The target is the uncharacterized protein F13C5.5 of Caenorhabditis elegans.

Target sequence: EICPMDKHAICNTGHLSCTCSVSQEDEAPVPEISCNALIARDLETGNFPVVSVEFDLNNSAEALEEFPEDAFRDKISSSLRVDEEDVIVLRTSCVGTDDTLTIQFVILKKDTNSSALPFAIEDLIDAESIATRMKAMGHLSQIANLDVDTIEYTEELVDLEFEPSNLE

Starting nanobody, numbered sequentially along the chain: QVQLQESGGGLVQPGGSLRLSCAASGFTFSEYWMSWVRQAPGKGLEVVSLISSRGGKTDYADSVKGRFTISRDNAKNTLYLQMNSLKPEDTAVYYCAKFGYDSPQYFDSRGPGTQVTVSS

A model of the two together, with the target as the first chain:
């Protein structure tokens, strides 16, 4: 018999002394939301620059069951005065511990020749410019009720290669 | 070449109404956020209202909320500002302004403006 509970808890209904069987190994309760539970997208970014936003989840993660992508896109589009449909979220990922969520996105220019991956660099608003404007805005310390930690951009020809001066 | 031309200004009594229009050409109007900006005598520029490319998002200065309505007709390449319950403090030159994608904090073009005077 199964408990009328919302989670994967199992107990015998009609037996008031029963213990809900959450010890079935495939349905143990999740004690708190981790960054990995928020990963929703892993689209190939290709060789084009992207904007990266890192969120510190320590203060807000337990309230989320999924990344609020619509709220994210709404805030980005309103803040930068671009259309929401041009804000393309490409990847959600976790960095290091489960405390940091990273969102990678681009913004399409108007009159693009392609709306599908992989995007041509000339069809994208410059990621460095986007990141710079976002950092300059004082009201982007929080997006979709998540605390923004870092805003960066990547140079996508070889994003794993560092400029030597950056490593010295 | 971006061209913006405002019209519809004039003299009106307090409590009255005016509708400003802005004819746009030289760019794909439907792809850009637009704004009305005003300059009162001896004052700096004030952003009055903003509207998104397709009109789904709008914003207003606190001083005009509830009285002014921004709208656009993308088929006619025209931006509008409906101004109701006008006050003497609304007296200004009103400019139609275009945002650029490279500089969303700043307008990249504006028209020559239309004078609105609210006086008895």
């Amino acid at each position: 018999e199964i408990c009328p509970m919302d989670k994967h808890a199992i107990c015998n209904t009609g037996h008031l002394s029963c213990t809900c069987s959450v010890s079935q190994e495939d349905e143990a309760p999740v004690p708190e939301i981790s960054c990995n539970a928020l990963i929703a997208r892993d689209l190939e970014t290709g060789n084009f620059p992207v904007v990266s936003v890192e969120f510190d989840l320590n203060n807000s993660a337990e309230a989320l069951e999924e990344f609020p992508e619509d709220a994210f896109r709404d805030k980005i589009s309103s803040s930068l005065r671009v259309d929401e449909e041009d804000v393309i979220v490409l990847r959600t990922s976790c960095v290091g511990t489960d405390d940091t969520l990273t969102i990678q996105f681009v913004i399409l220019k108007k009159d693009t020749n392609s709306s599908a991956l992989p995007f041509a660099i000339e069809d994208l608003i410059d990621a460095e410019s986007i990141a710079t404007r976002m950092k300059a805005m004082g009201h982007l310390s929080q997006i979709a009720n998540l605390d923004v930690d870092t805003i960066e951009y990547t140079e996508e020809l070889v994003d794993l290669e560092f400029e030597p001066s950056n490593l010295e | 070449q971006v061209q913006l031309q405002e019209s519809g200004g004039g003299l009106v009594q307090p409590g009255g109404s005016l509708r400003l229009s802005c004819a746009a050409s030289g760019f794909t109007f439907s792809e850009y956020w637009m704004s009305w900006v005003r300059q009162a005598p001896g004052k700096g520029l004030e952003v009055v209202s903003l509207i998104s490319s397709r009109g789904g998002k709008t914003d207003y200065a606190d001083s005009v909320k509830g009285r002014f309505t921004i709208s656009r007709d993308n088929a006619k390449n025209t931006l509008y500002l409906q101004m109701n319950s006008l006050k003497p403090e609304d007296t200004a030159v009103y400019y139609c302004a275009k945002f650029g994608y490279d500089s969303p904090q700043y307008f990249d073009s504006r028209g020559p403006g239309t004078q609105v005077t609210v006086s008895s």

All structures and binding outcomes here are computer predictions, not measurements.

The first mutant, K57R in CDR2 of the nanobody, is a poorer predicted binder than the starting design. The change keeps the positive charge but replaces an amine with a broader guanidinium group. Neither molecule is placed reliably on the target, so contacts cannot explain the difference. The starting design remains the template, the best design so far and the basis for the next mutant.

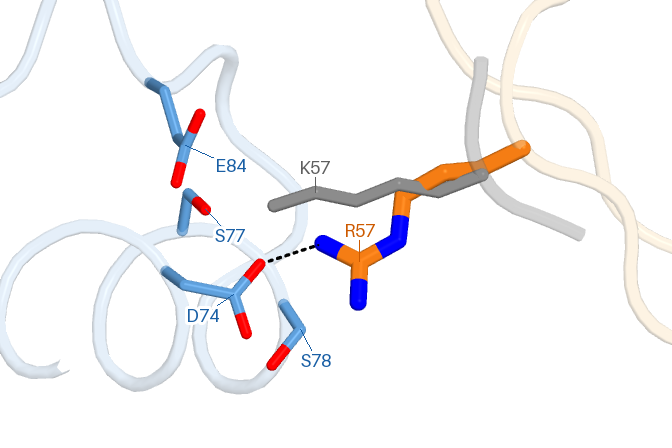
K57R is shown with the old side chain in gray, the new one in orange, and target D74, S77, S78 and E84 in blue. Dashes in these pictures mark polar contacts in a single prediction; some don't hold up in repeat predictions, and the text doesn't count them.

L50N, also in CDR2, leaves predicted affinity about where it was. The nanobody now takes up a defined position, with the new amide lying against target R81 and hydrogen bonding to it. This neutral partner for the arginine brings no clear advantage, and the change is not kept.

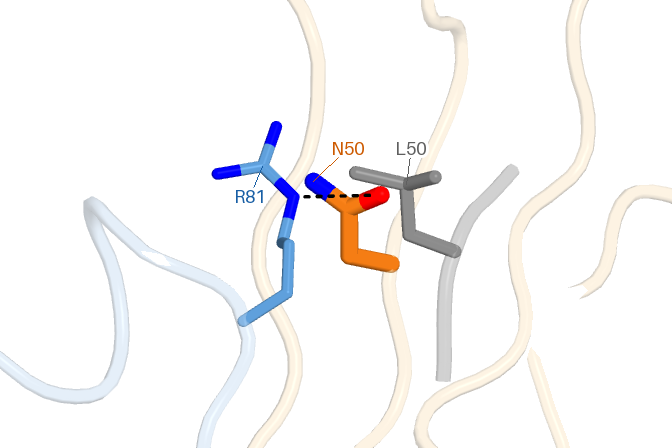
L50N is shown with target R81.

With L50D, predicted affinity rises. The aspartate also lies against target R81, but forms a salt bridge with it. Asparagine and aspartate are nearly the same size, so the comparison suggests that the negative charge is what matters. This mutant becomes the template.

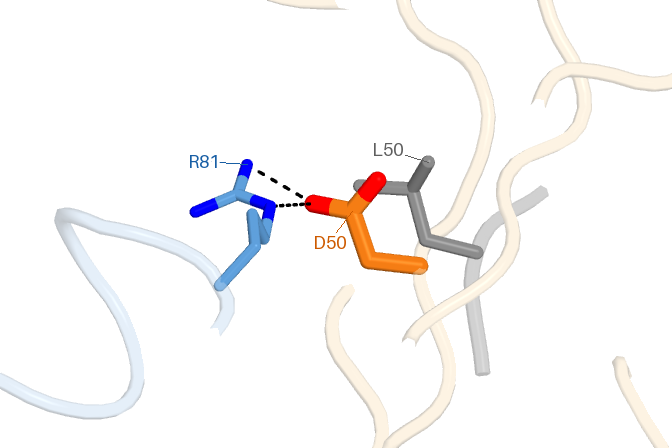
L50D is shown with target R81.

The CDR3 pair F99Q/S103W is predicted to be harmless, though no help. Glutamine gives up the phenyl ring's contact with target R81 for a hydrogen bond to that residue's backbone. Where serine only grazed target R133, tryptophan lies against L80, I125, I130 and R133 and hydrogen bonds to the L80 backbone. The nanobody shifts, however, and its Y101 leaves target V82 and I125 for K109. The gains and losses may cancel, and the template stands.

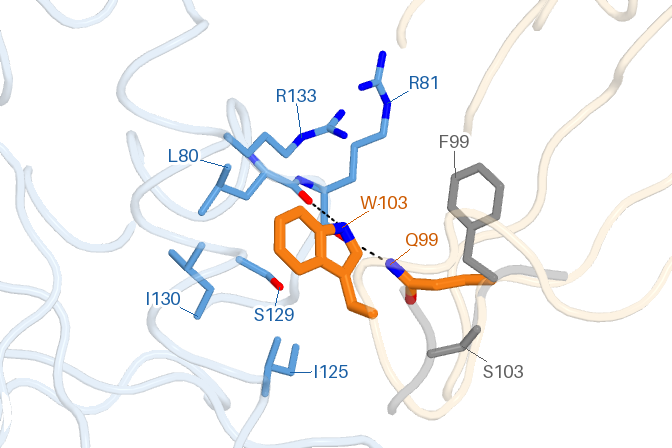
F99Q/S103W is shown near target L80, R81, I125, I130 and R133, with the old binder laid onto the new pose.

S52Y, in CDR2, is predicted to destabilize the complex. The serine scarcely reaches target D83, whereas the tyrosine rests against it, and binder W33 loses its hydrogen bond to the same aspartate. A bulky ring here may disturb a polar contact that the small side chain allows. Serine is retained.

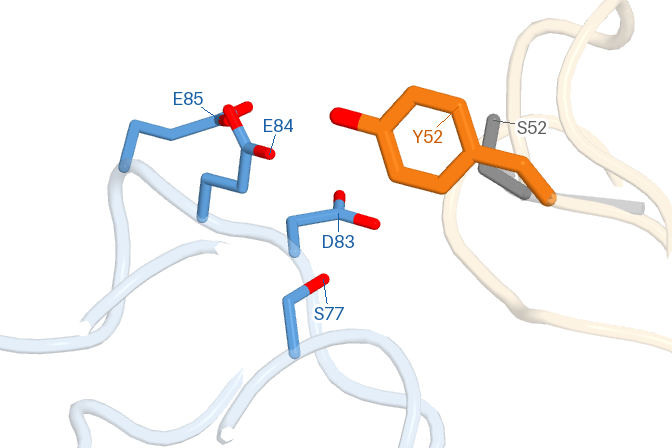
S52Y is shown with target S77, D83, E84 and E85.

For F99T/G100A, in CDR3, the predicted effect is roughly neutral. Threonine still touches target R81, and the hydrogen bond from position 100 to target R133 survives, as it uses the binder's backbone. Binder Y101 gains a hydrogen bond to the backbone of target D83, and binder F107 reaches target R81. These additions yield no net benefit, and neither change is carried forward.

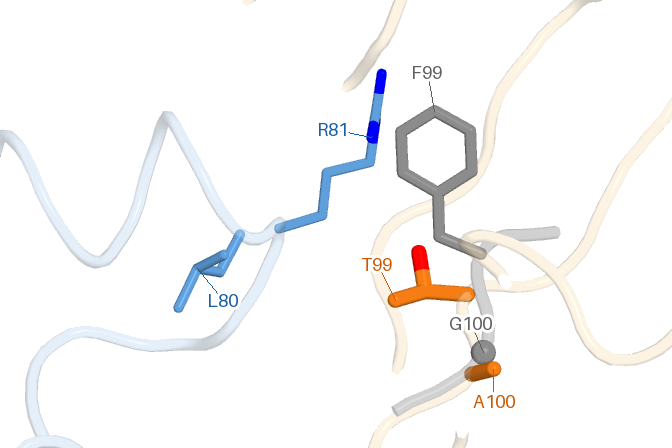
F99T/G100A is shown with target L80 and R81.

F99Y/Y106Q, again in CDR3, makes a far better predicted binder. Position 99 keeps an aromatic ring against target R81 and acquires a hydroxyl, while position 106 has no lasting contact with the target before or after. The nanobody resettles so that its D59 forms a salt bridge with target R81, and its Y101 hydrogen bonds to target D86 and the backbone of D83. In exchange, binder W33 loses its hydrogen bond to target D83, and binder K57 its salt bridge with target E84.

Tyrosine at the interface is the more obvious cause, but glutamine could act through the shape of the loop, and no mutant separates them. Both enter the template.

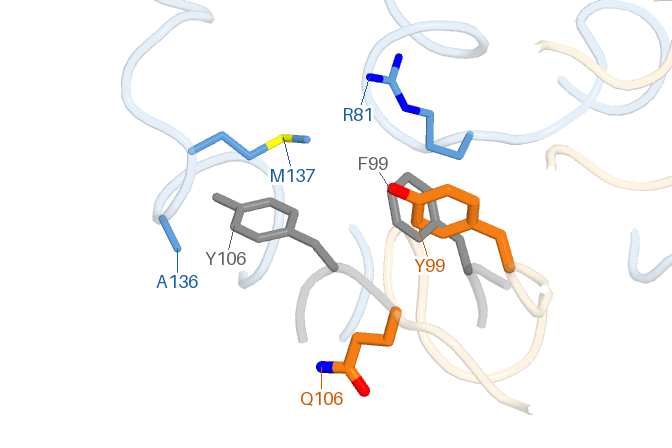
F99Y/Y106Q is shown with target R81, A136 and M137.

Predicted affinity hardly moves with Y101F, which removes a hydroxyl from CDR3. The tyrosine lies among target V82, D86, K109, K110 and I125. Phenylalanine cannot make its hydrogen bonds to target D83 and D86, and settles instead against I125, S129, I130 and R133. The loop's backbone gains hydrogen bonds to target R133 while losing its link to target L80. This alternative arrangement appears to compensate, but the template keeps tyrosine.

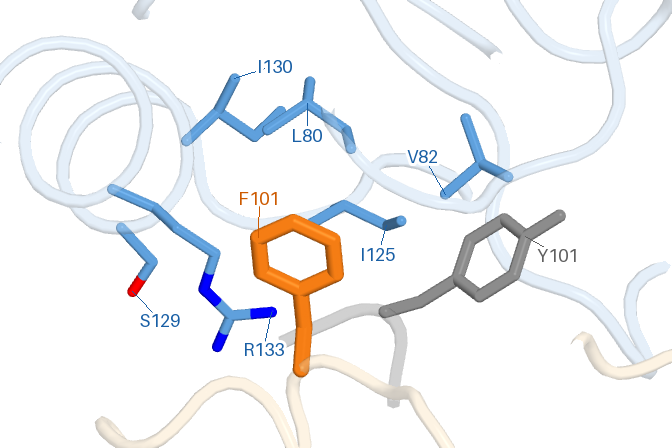
Y101F is shown near target V82, I125, S129, I130 and R133, with the old binder laid onto the new pose.

At the same position, Y101R makes predicted affinity fall sharply. Arginine forms a salt bridge with target D111 and still touches K110, but abandons the nonpolar contacts with target V82 and I125 along with the tyrosine's hydrogen bonds. Binder E31 and Y32 also lose touch with target K110. Since phenylalanine is tolerated, the position probably needs a ring on nonpolar surface more than it needs an ion pair. The change is discarded.

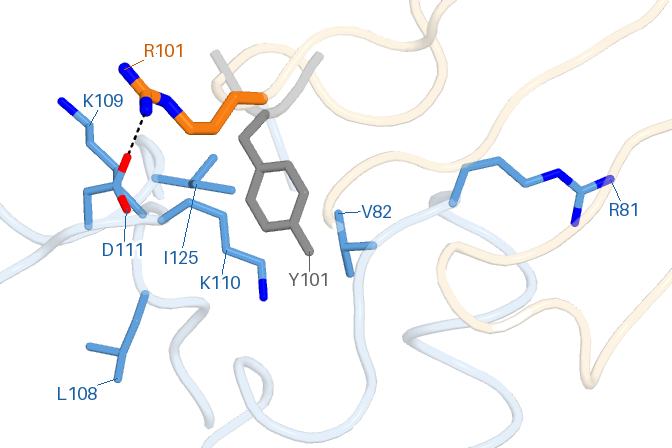
Y101R is shown with target V82, K109, K110, D111 and I125.

Y32N/D59Y, spanning CDR1 and CDR2, is predicted to be very harmful. Binder Y32 rests against target K110 and hydrogen bonds to D111, whereas the shorter asparagine holds on to neither. At position 59, tyrosine touches target S78, but the salt bridge with R81 is gone. The nanobody also shifts, breaking the hydrogen bonds from its Y101 to target D83 and D86. Either change could be responsible, and neither is kept.

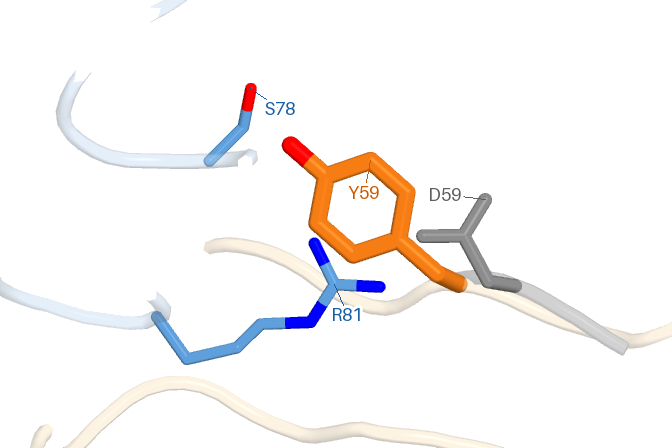
The D59Y change is shown with target S78 and R81.

The adjacent CDR3 changes P104L/Q105R are predicted to stabilize the complex slightly. Leucine keeps proline's contacts with target L80, I125, S129 and I130, and adds both side-chain contact and a backbone hydrogen bond to target R133. Arginine preserves glutamine's main-chain pairing with target L80 and its contacts with L80 and M137. It also hydrogen bonds to the backbone of target S79 and, through its own backbone, to target R133.

The new arginine lies against target R81 as well, and repulsion between their charges may be why the gain is small. The two changes pass into the template together.

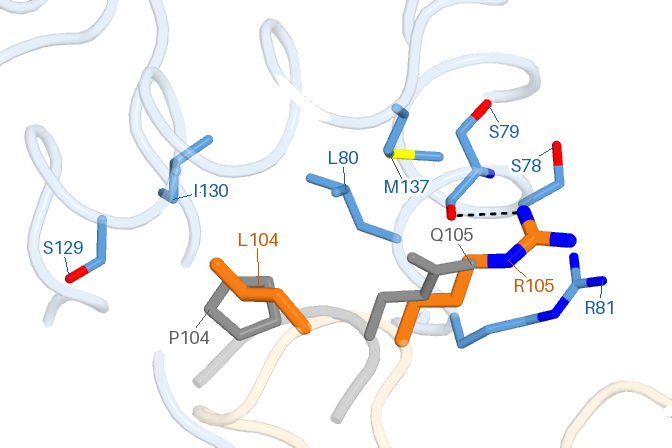
P104L/Q105R is shown with target S79, L80, R81, S129, I130 and M137.

Y99M/L104P is a much poorer predicted binder than this template. Methionine still touches target R81, but offers no aromatic face to its guanidinium group. The restored proline keeps target L80 and I125 and the backbone hydrogen bond to R133, but no longer covers S129 and I130. Because the previous template carries proline and is only slightly behind, the loss of Y99 is the likelier cause, although proline might also suit the neighboring R105 poorly. The template is unchanged.

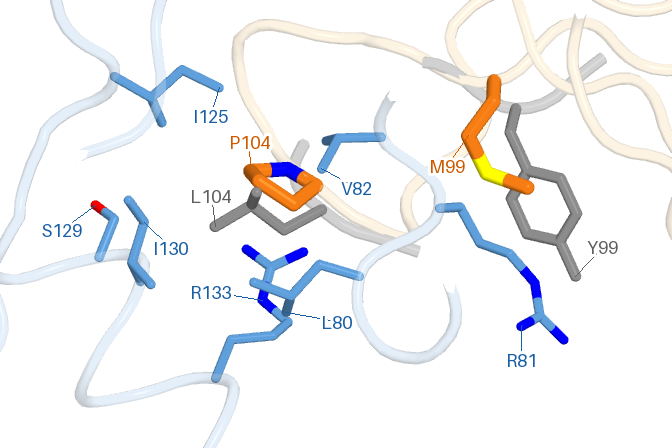
Y99M/L104P is shown with target L80, R81, I125, S129, I130 and R133.

The predicted effect of Y99L/L104P is strongly negative. Leucine at 99 stays in contact with target R81, but the nanobody moves and its P104 merely brushes target T132. Binder W33 loses its contact with target S78 and its hydrogen bond to the V82 backbone, and new CDR1 contacts around target K110 and D111 do not make up the deficit. Again an aliphatic residue seems a poor substitute for Y99, though its effect is entangled with that of proline. This pair is also set aside.

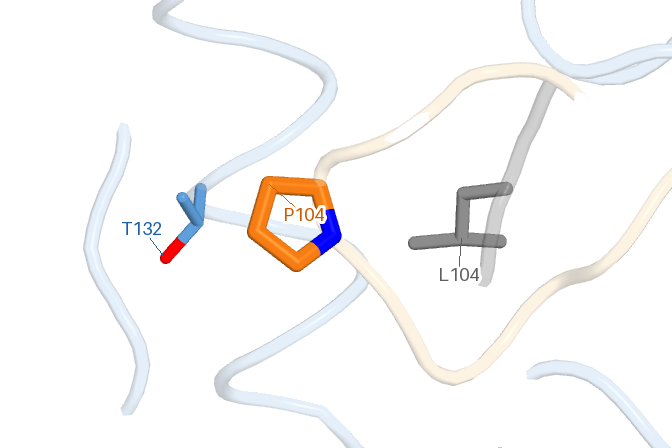
The L104P change is shown near target T132, with the old binder laid onto the new pose.

With W33M, in CDR1, predicted affinity falls steeply. Tryptophan spans target S78, R81 and V82 and hydrogen bonds to the V82 backbone, while methionine retains only the contact with R81. The salt bridge from binder D59 to target R81 disappears too, and hydrogen bonds gained elsewhere do not compensate. The broad, rigid indole probably both covers this surface and helps organize the groups around the arginine. Tryptophan stays.

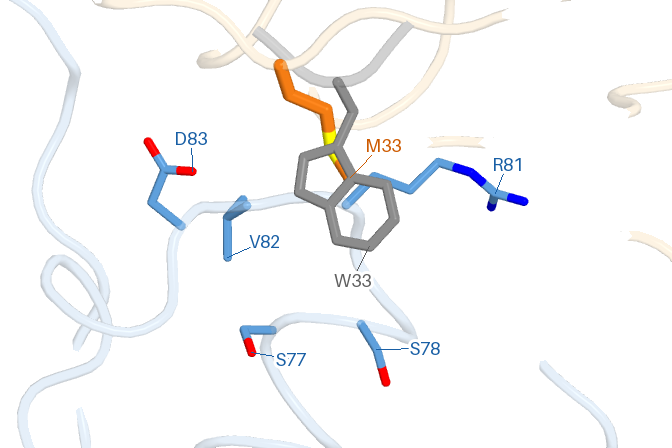
W33M is shown with target S77, S78, R81, V82 and D83.

The best design of the series is L50D/F99Y/P104L/Q105R/Y106Q, a far better predicted binder than the starting nanobody, with a confidently modelled interface.

Its sequence is: QVQLQESGGGLVQPGGSLRLSCAASGFTFSEYWMSWVRQAPGKGLEVVSDISSRGGKTDYADSVKGRFTISRDNAKNTLYLQMNSLKPEDTAVYYCAKYGYDSLRQFDSRGPGTQVTVSS

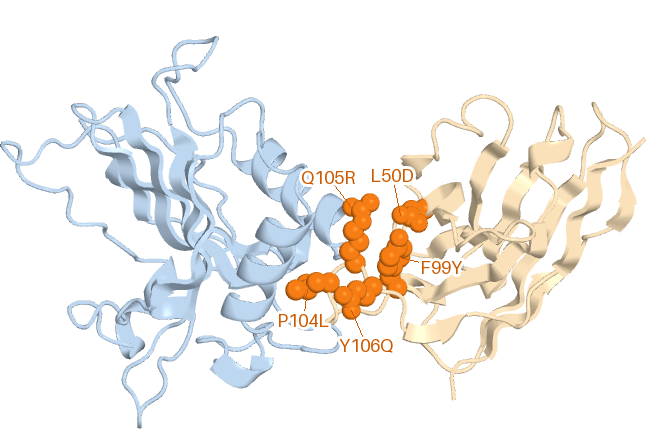
The whole final complex is shown with the target in pale blue, the binder in pale orange, and the side chains that differ from the start as orange spheres.

The predictions favor, above all, a binder that surrounds target R81 with acidic and aromatic side chains: aspartates at 50 and 59, tryptophan at 33 and tyrosine at 99. Single changes support D50 and W33. The case for D59 and Y99 rests on paired changes, and the gain with Y99 is seen only together with Q106.

Beside this center, the predictions favor an aromatic ring at binder position 101, where tyrosine and phenylalanine both reach target I125. Leucine at 104, on the patch formed by target L80, I125 and I130, and arginine at 105, paired with the L80 backbone, jointly add a little more.

The changes to avoid are methionine at binder position 33, a bulky ring at 52, arginine at 57 or 101, the joint loss of Y32 and D59, and an aliphatic residue at 99 combined with proline at 104. New contacts elsewhere do not reliably raise predicted affinity when they come at the expense of the acidic and aromatic groups that carry the interface.